Mutations in a minibinder against an Asgard group NTP transferase domain-containing protein

Target sequence: MEDICLAILCGGQSNRFRSNKSLAEFHEEPLISHMIGIARKTSNSVFVVVSNNEQKQQIQPLIGNVPTVLDPKGYPSCPLTASLAAFKACQKQFCHLLPIDTPLLKPALVELVLKLHNNHDAVVPRWSSGYIEPLHSLYKTASAIPAAKKLLASRSLKMRNLVNALEDVLFISVEILRQVDPYLDSFKNANTREELRQLEKQ

Starting binder sequence: GKTKEQALEEARSEAVQWIRTFVFVQGDPSEEQVRAFSKVAVPKLQKAHGPYGVTPEESEAIMNEALELVLKELREARQ

The two are predicted to dock like this:
Amino acid sequence: MEDICLAILCGGQSNRFRSNKSLAEFHEEPLISHMIGIARKTSNSVFVVVSNNEQKQQIQPLIGNVPTVLDPKGYPSCPLTASLAAFKACQKQFCHLLPIDTPLLKPALVELVLKLHNNHDAVVPRWSSGYIEPLHSLYKTASAIPAAKKLLASRSLKMRNLVNALEDVLFISVEILRQVDPYLDSFKNANTREELRQLEKQ
Amino acid sequence: GKTKEQALEEARSEAVQWIRTFVFVQGDPSEEQVRAFSKVAVPKLQKAHGPYGVTPEESEAIMNEALELVLKELREARQ
Repeated sequence: MEDICLAILCGGQSNRFRSNKSLAEFHEEPLISHMIGIARKTSNSVFVVVSNNEQKQQIQPLIGNVPTVLDPKGYPSCPLTASLAAFKACQKQFCHLLPIDTPLLKPALVELVLKLHNNHDAVVPRWSSGYIEPLHSLYKTASAIPAAKKLLASRSLKMRNLVNALEDVLFISVEILRQVDPYLDSFKNANTREELRQLEKQ
Repeated sequence: GKTKEQALEEARSEAVQWIRTFVFVQGDPSEEQVRAFSKVAVPKLQKAHGPYGVTPEESEAIMNEALELVLKELREARQ
């Protein structure tokens, strides 16, 4: 068990989902409960990040003793704000982010990221197209916090900008990740209830 | 755009990742198994970096360096 936090980002806005995605059913349980189950296979330091007290109240009955962290006040509602909340709440040197909407995430993928890590500012999956997965990535909190604050102050809100602002980033080709996840199921997002149900059939 | 020197540096890092991931997945592979995998990984490394000017000879040399690094790590871990 590595000395890291796993933070599940639950507070994202999804107009297409029309409600709190964390509460949606996946395999007859709340999606948030499912994602916590995956995260706990790789770390004992798991917490969730939500946007506001209403979301916190909605999920707390479903998550047992897993801590809930709120987005800091005074920042726009976006994944970068939630990431900053995660990094600041993490009592460990490194924080691995997880999105709520990839229910087929394989624990072995997170374990592999941790195995390949060697004190980098971030460890980030990258597709051959150049597209990256900044919400399936490990971050050194001491480096990520000031970078995230600077970007939020300048309203440069894309998560890719956080990765670009860090100096020592290890990119892992998703082709290497196929050795633990041959179909890259870990990165399949669900943005609608229909998409979520389609992922159940796998 | 990405230079050849940047591609070579990425290739060196990725070669080590390929072999370390194989060791991780296998758990406790023999050195013979690791050497055989490195040969399988060379064309994958070449495919990724060839468009940026990395030659097949360079890809093979980079993978061989990564192989010897990881074999050294395995031997040290087993002592």

All structures were modelled, and every effect on binding is a prediction rather than a measurement.

(1) Carrying Glu14Lys and Phe22Trp, the complex was predicted to be far less stable than with the starting binder, the first incumbent (best design so far). In the binder's first helix, Glu14 had rested against target Ile176, and Phe22 had grazed target Gln179. The variant had no reliable binding pose, and the charge reversal could not be separated from the larger ring as a cause.

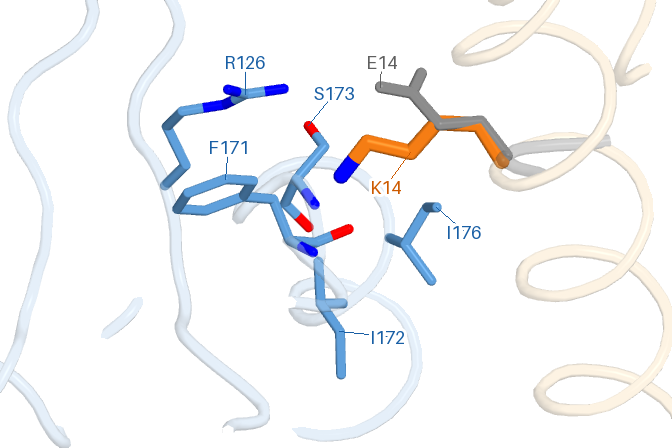
Glu14Lys overlaid on the earlier pose near target Arg126, Phe171, Ile172, Ser173 and Ile176, with the old side chain gray, the new one orange and target residues blue. Each close-up shows one of several predicted models, with close polar atoms joined by dashes; the text follows the consensus of the predictions, so the two can differ.

(2) Swapping in Trp18Arg gave a much weaker predicted binder. Trp18, in the first helix, had covered target Glu175, Ile176 and Gln179, with a backbone hydrogen bond to Gln179. No dependable pose remained, suggesting that a flexible, charged chain could not replace the broad indole ring, even with an acidic residue nearby.

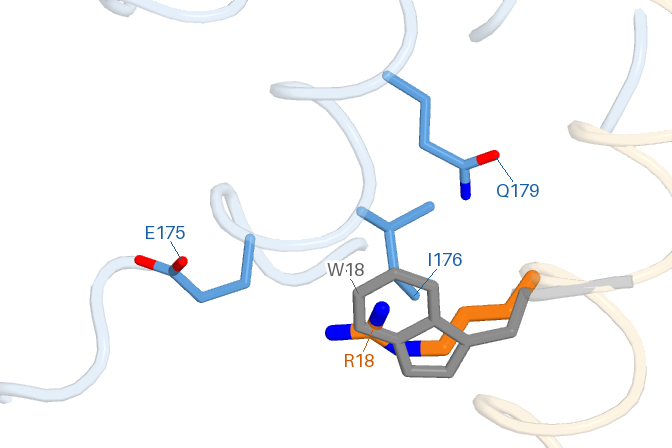
Trp18Arg overlaid on the earlier pose, with target Glu175, Ile176 and Gln179.

(3) With Trp18Lys and Thr21Leu, the binder was expected to bind far less tightly and could not be placed with confidence. Thr21, one turn beyond Trp18, had contacted target Leu112, Ile176 and Gln179. Losing the indole may have sufficed, as in variant 2, although leucine could also have crowded the site.

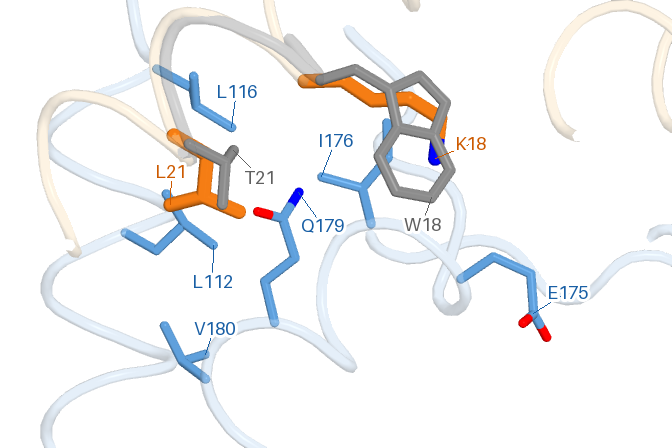
Thr21Leu and Trp18Lys overlaid on the earlier pose, with target Leu112, Leu116, Glu175, Ile176, Gln179 and Val180.

(4) The Arg20Trp mutation left predicted affinity about the same. Arg20, in the first helix, had lain against target Leu116. Tryptophan only brushed that residue, and binder Gln17 also lost contact with it, suggesting that close packing on Leu116 was dispensable. The incumbent was retained.

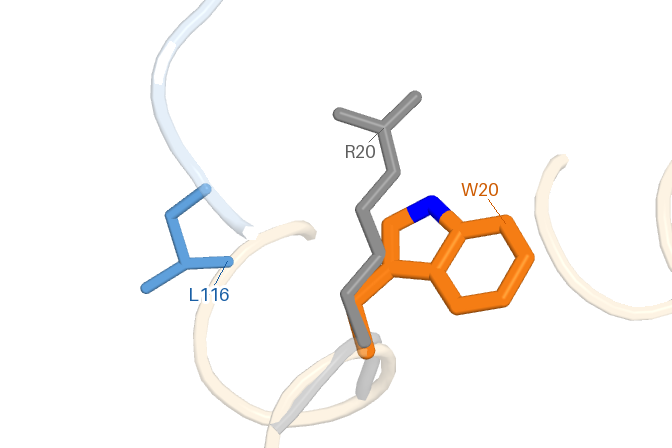
Arg20Trp beside target Leu116.

(5) Carrying Gln17Phe and Phe37Gln, the complex appeared far less stable in the model, with no credible pose. Gln17 had packed against target Leu116, Ile172 and Ile176 and hydrogen-bonded to the backbone of target Phe171, a bond that a phenyl ring cannot make. Phe37, in the binder's second helix, had only skimmed target Gln179 but may have supported the fold, so either change could have been responsible.

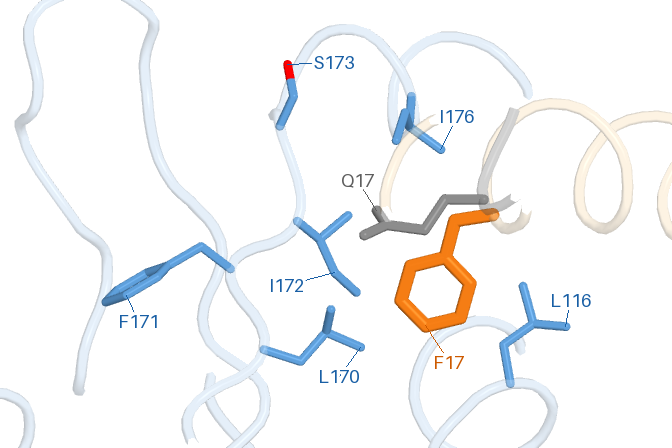
Gln17Phe with target Leu116, Leu170, Phe171, Ile172, Ser173 and Ile176.

(6) Substituting Glu10Phe produced a weaker predicted binder. Glu10, early in the first helix, had formed a salt bridge with Arg126 on a target strand. Phenylalanine hardly reached the arginine, and loss of the charge pair probably explained the decline.

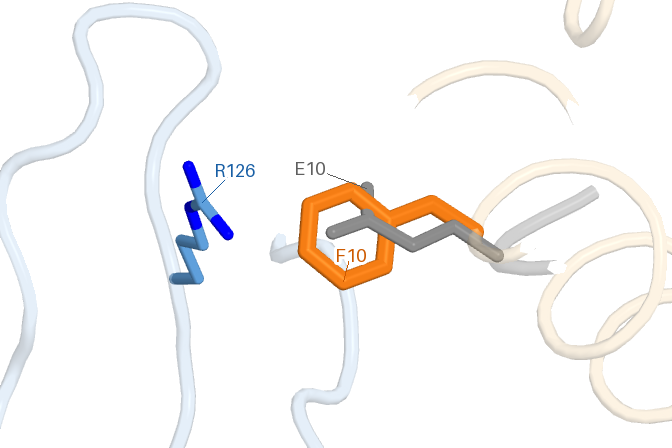
Glu10Phe beside target Arg126.

(7) With Gly1Met, the binder was expected to bind more tightly, and this variant became the incumbent. Neither residue made steady contact with the target from the binder's N-terminal loop, so the contacts did not explain the gain.

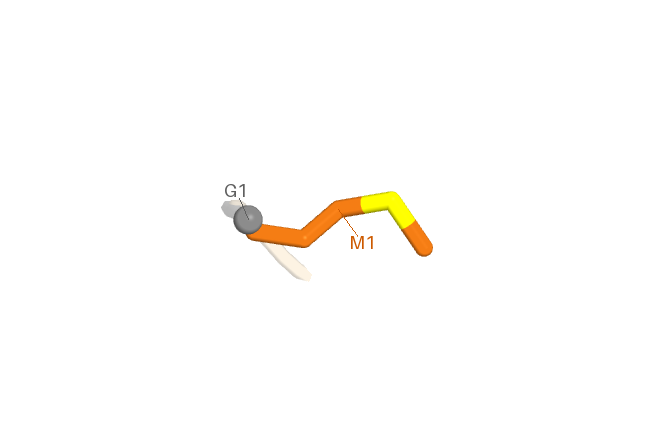
Gly1Met, with no target residue close enough to be drawn.

(8) The Glu10Tyr mutation compromised predicted affinity. Tyrosine packed against target Arg126, but the salt bridge was gone, as was a backbone hydrogen bond that the incumbent made from Phe22 to target Gln179. Together with variant 6, this suggested that an aromatic ring was a poor substitute for the negative charge.

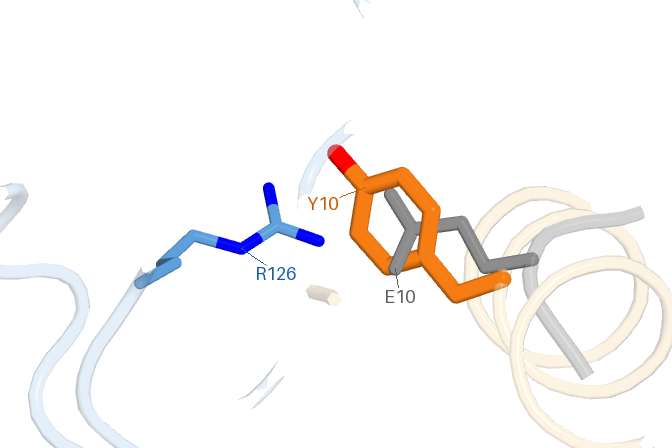
Glu10Tyr beside target Arg126.

(9) Carrying Gln26Glu and Gln33Glu, the complex was computed to be much less stable than the incumbent's and lacked a trustworthy pose. Neither glutamine, in the binder's first and second helices respectively, had held a steady contact with the target. The added negative charge may have disturbed the binder or its approach, but the contacts offered no explanation.

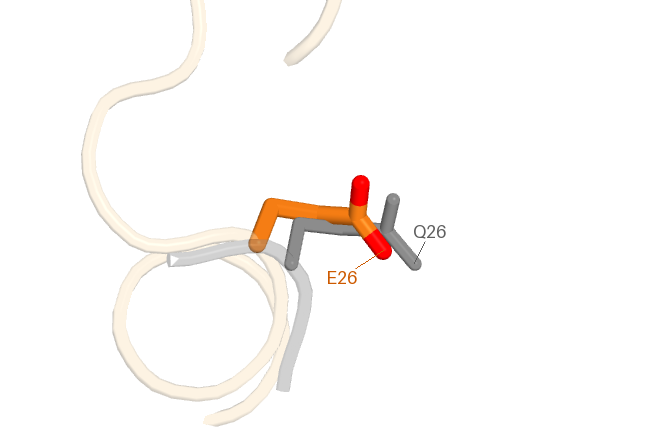
Gln26Glu, with no target residue near enough to be shown.

(10) Exchanging Gln17 for asparagine (Gln17Asn) gave a far weaker predicted binder. Asparagine kept the contact with target Leu116 but lost those with Ile172 and Ile176, along with the hydrogen bond to the Phe171 backbone. The same amide on a chain one methylene shorter apparently could not reach the target strand.

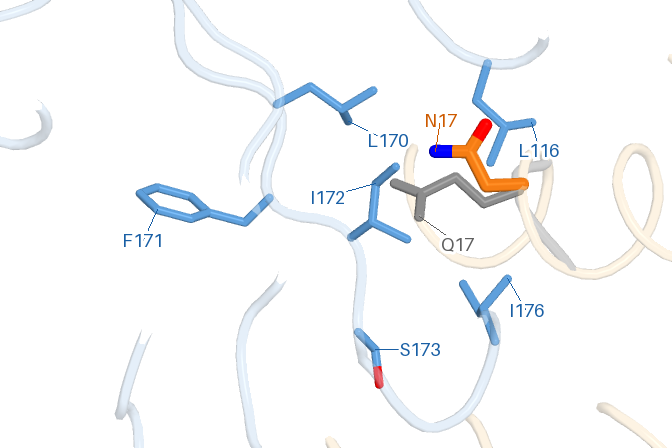
Gln17Asn with target Leu116, Leu170, Phe171, Ile172, Ser173 and Ile176.

(11) With Arg20Phe, the binder was expected to bind less tightly. Phenylalanine extended the packing from target Leu116 alone to Leu112 and Lys115 as well, so the decline was not evident from the contacts. Because tryptophan had been tolerated here, neither bulk nor loss of charge alone seemed to account for it.

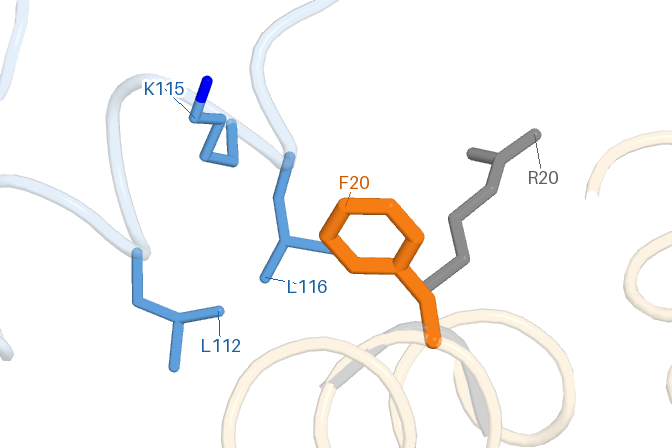
Arg20Phe with target Leu112, Lys115 and Leu116.

(12) The Glu10Gln and Val25Ile mutations together sharply reduced predicted affinity. Gln10 gave up the salt bridge and scarcely met target Arg126. Ile25, late in the first helix, added target Val180 to valine's contact with Gln179, and binder Glu14 gained contact with target Ile176. However, binder Trp18 and Phe22 both lost their backbone hydrogen bonds to Gln179. Extra packing apparently did not offset the lost polar interactions, although neither mutation was tested alone.

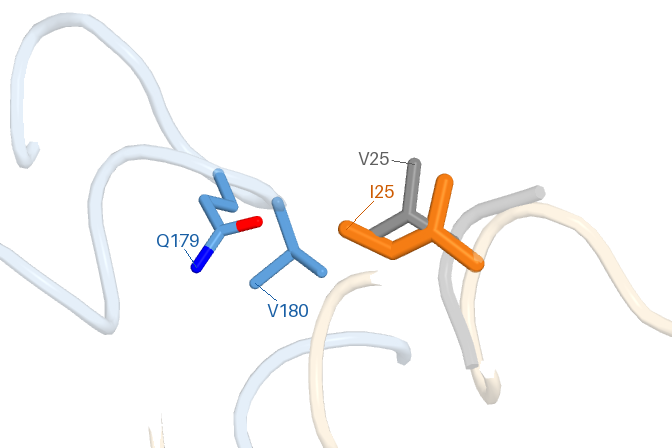
Val25Ile with target Gln179 and Val180.

(13) Carrying Thr21Ala and Val70Ile, the complex appeared more stable in the model, and this variant became the incumbent, retaining Met1. Alanine kept the contact with target Leu112 and gave up those with Ile176 and Gln179. Position 70, in the binder's third helix, had no steady target contact before or after. Alanine is small and favors helices, which may have helped the first helix seat, but a contribution from Ile70 could not be excluded.

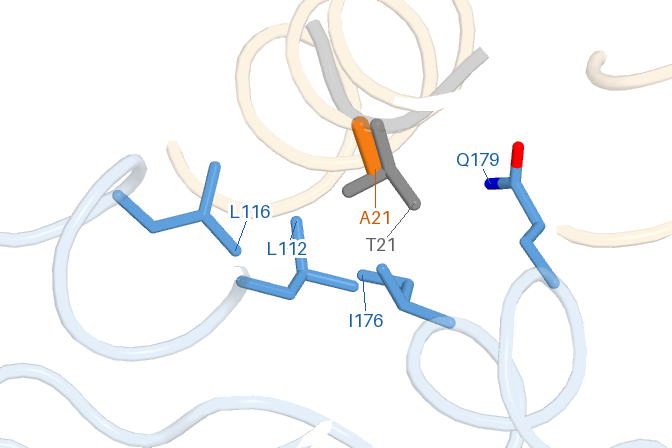
Thr21Ala with target Leu112, Leu116, Ile176 and Gln179.

(14) Introducing Ala21Val yielded a weaker predicted binder. Valine touched target Ile176 and Gln179 in addition to Leu112, much as threonine had, while binder Trp18 lost its packing against Gln179. A β-branched side chain here seemed to gain contacts at its neighbor's expense, supporting a preference for alanine.

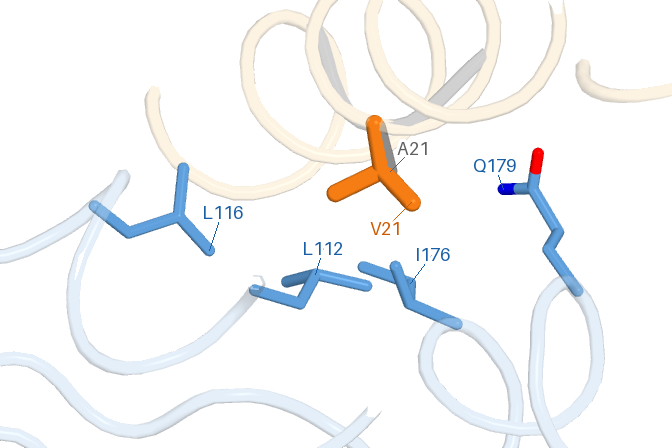
Ala21Val with target Leu112, Leu116, Ile176 and Gln179.

(15) With Glu10Lys and Phe22Ala, the binder was expected to bind less tightly. Lys10 placed a positive charge near target Arg126 in place of the salt bridge, whereas Ala22 preserved the backbone hydrogen bond to target Gln179. Repulsion was a plausible cause, though removal of the phenyl ring may also have mattered.

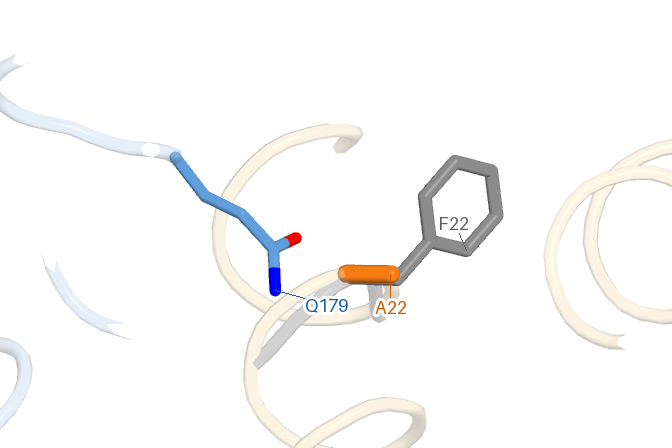
Phe22Ala beside target Gln179.

(16) The Val25Lys mutation severely compromised predicted affinity, and no convincing pose was found. Val25 had sat against target Gln179, near Val180. A long, charged side chain was probably ill suited to a site that a compact, nonpolar one had filled.

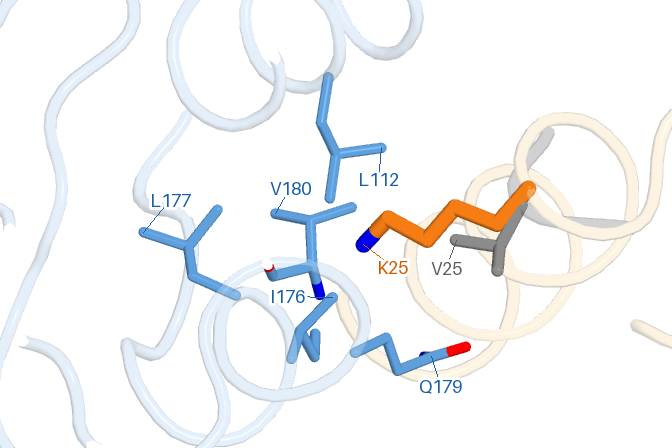
Val25Lys overlaid on the earlier pose, with target Leu112, Ile176, Leu177, Gln179 and Val180.

(17) Carrying Trp18Tyr and Ala21Thr, the complex was predicted to be less stable than the incumbent's. Tyrosine retained the contact with target Ile176 and the backbone hydrogen bond to Gln179, but no longer packed against Glu175 or Gln179. Thr21 regained its contacts with Ile176 and Gln179, and binder Glu14 came to rest on Ile176. The smaller ring and the restored β-branch could each have contributed.

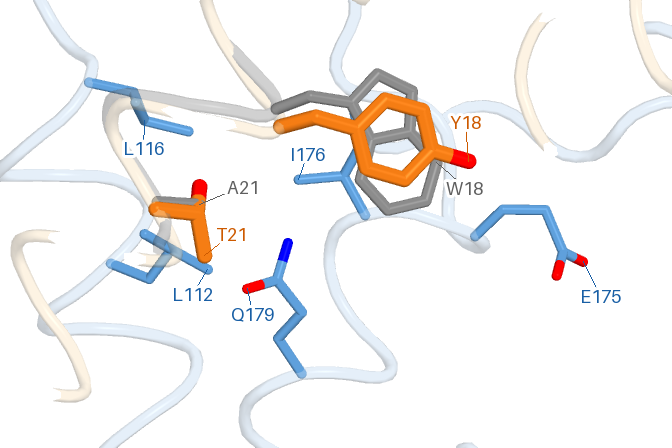
Trp18Tyr and Ala21Thr with target Leu112, Leu116, Glu175, Ile176 and Gln179.

The best design overall was variant 13, which carried Gly1Met, Thr21Ala and Val70Ile. It had a confidently modelled interface and was predicted to bind far better than the starting binder.

Final binder sequence: MKTKEQALEEARSEAVQWIRAFVFVQGDPSEEQVRAFSKVAVPKLQKAHGPYGVTPEESEAIMNEALELILKELREARQ

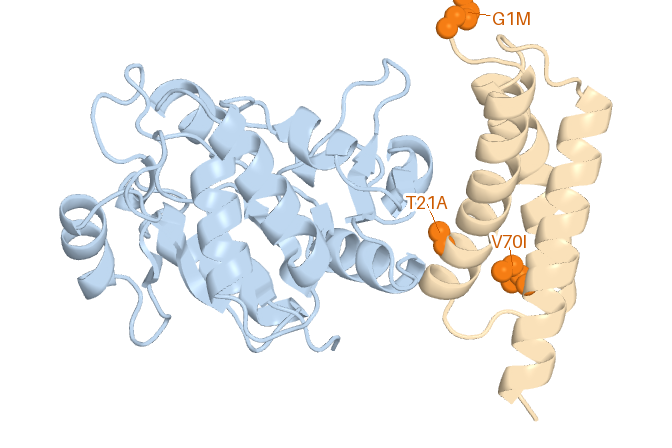
The final complex, with the target pale blue, the binder pale orange and side chains that differ from the start as orange spheres.

Against this target, the predictions favored an interface carried by the binder's first helix. Position 10 called for an acidic side chain to pair with target Arg126, and position 17 for glutamine, long enough to hydrogen-bond to the target Phe171 backbone. Position 18 favored tryptophan's broad ring over target Glu175, Ile176 and Gln179, with backbone hydrogen bonds from binder positions 18 and 22 to Gln179. Position 21 suited a small alanine against target Leu112, and position 25 a compact, nonpolar valine against Gln179. Binder Phe24 packed against target Glu111, Leu112 and Lys115 but was never varied, while position 20 accepted arginine or tryptophan. Met1 and Ile70 were retained without steady target contacts.

The predictions argued against removing the charge at binder position 10, shortening Gln17, placing basic residues at 18 or 25, using phenylalanine at 20, enlarging Ala21, or adding acids at both 26 and 33. Additional packing was no guarantee of tighter predicted binding, particularly when a salt bridge or hydrogen bond was lost with it.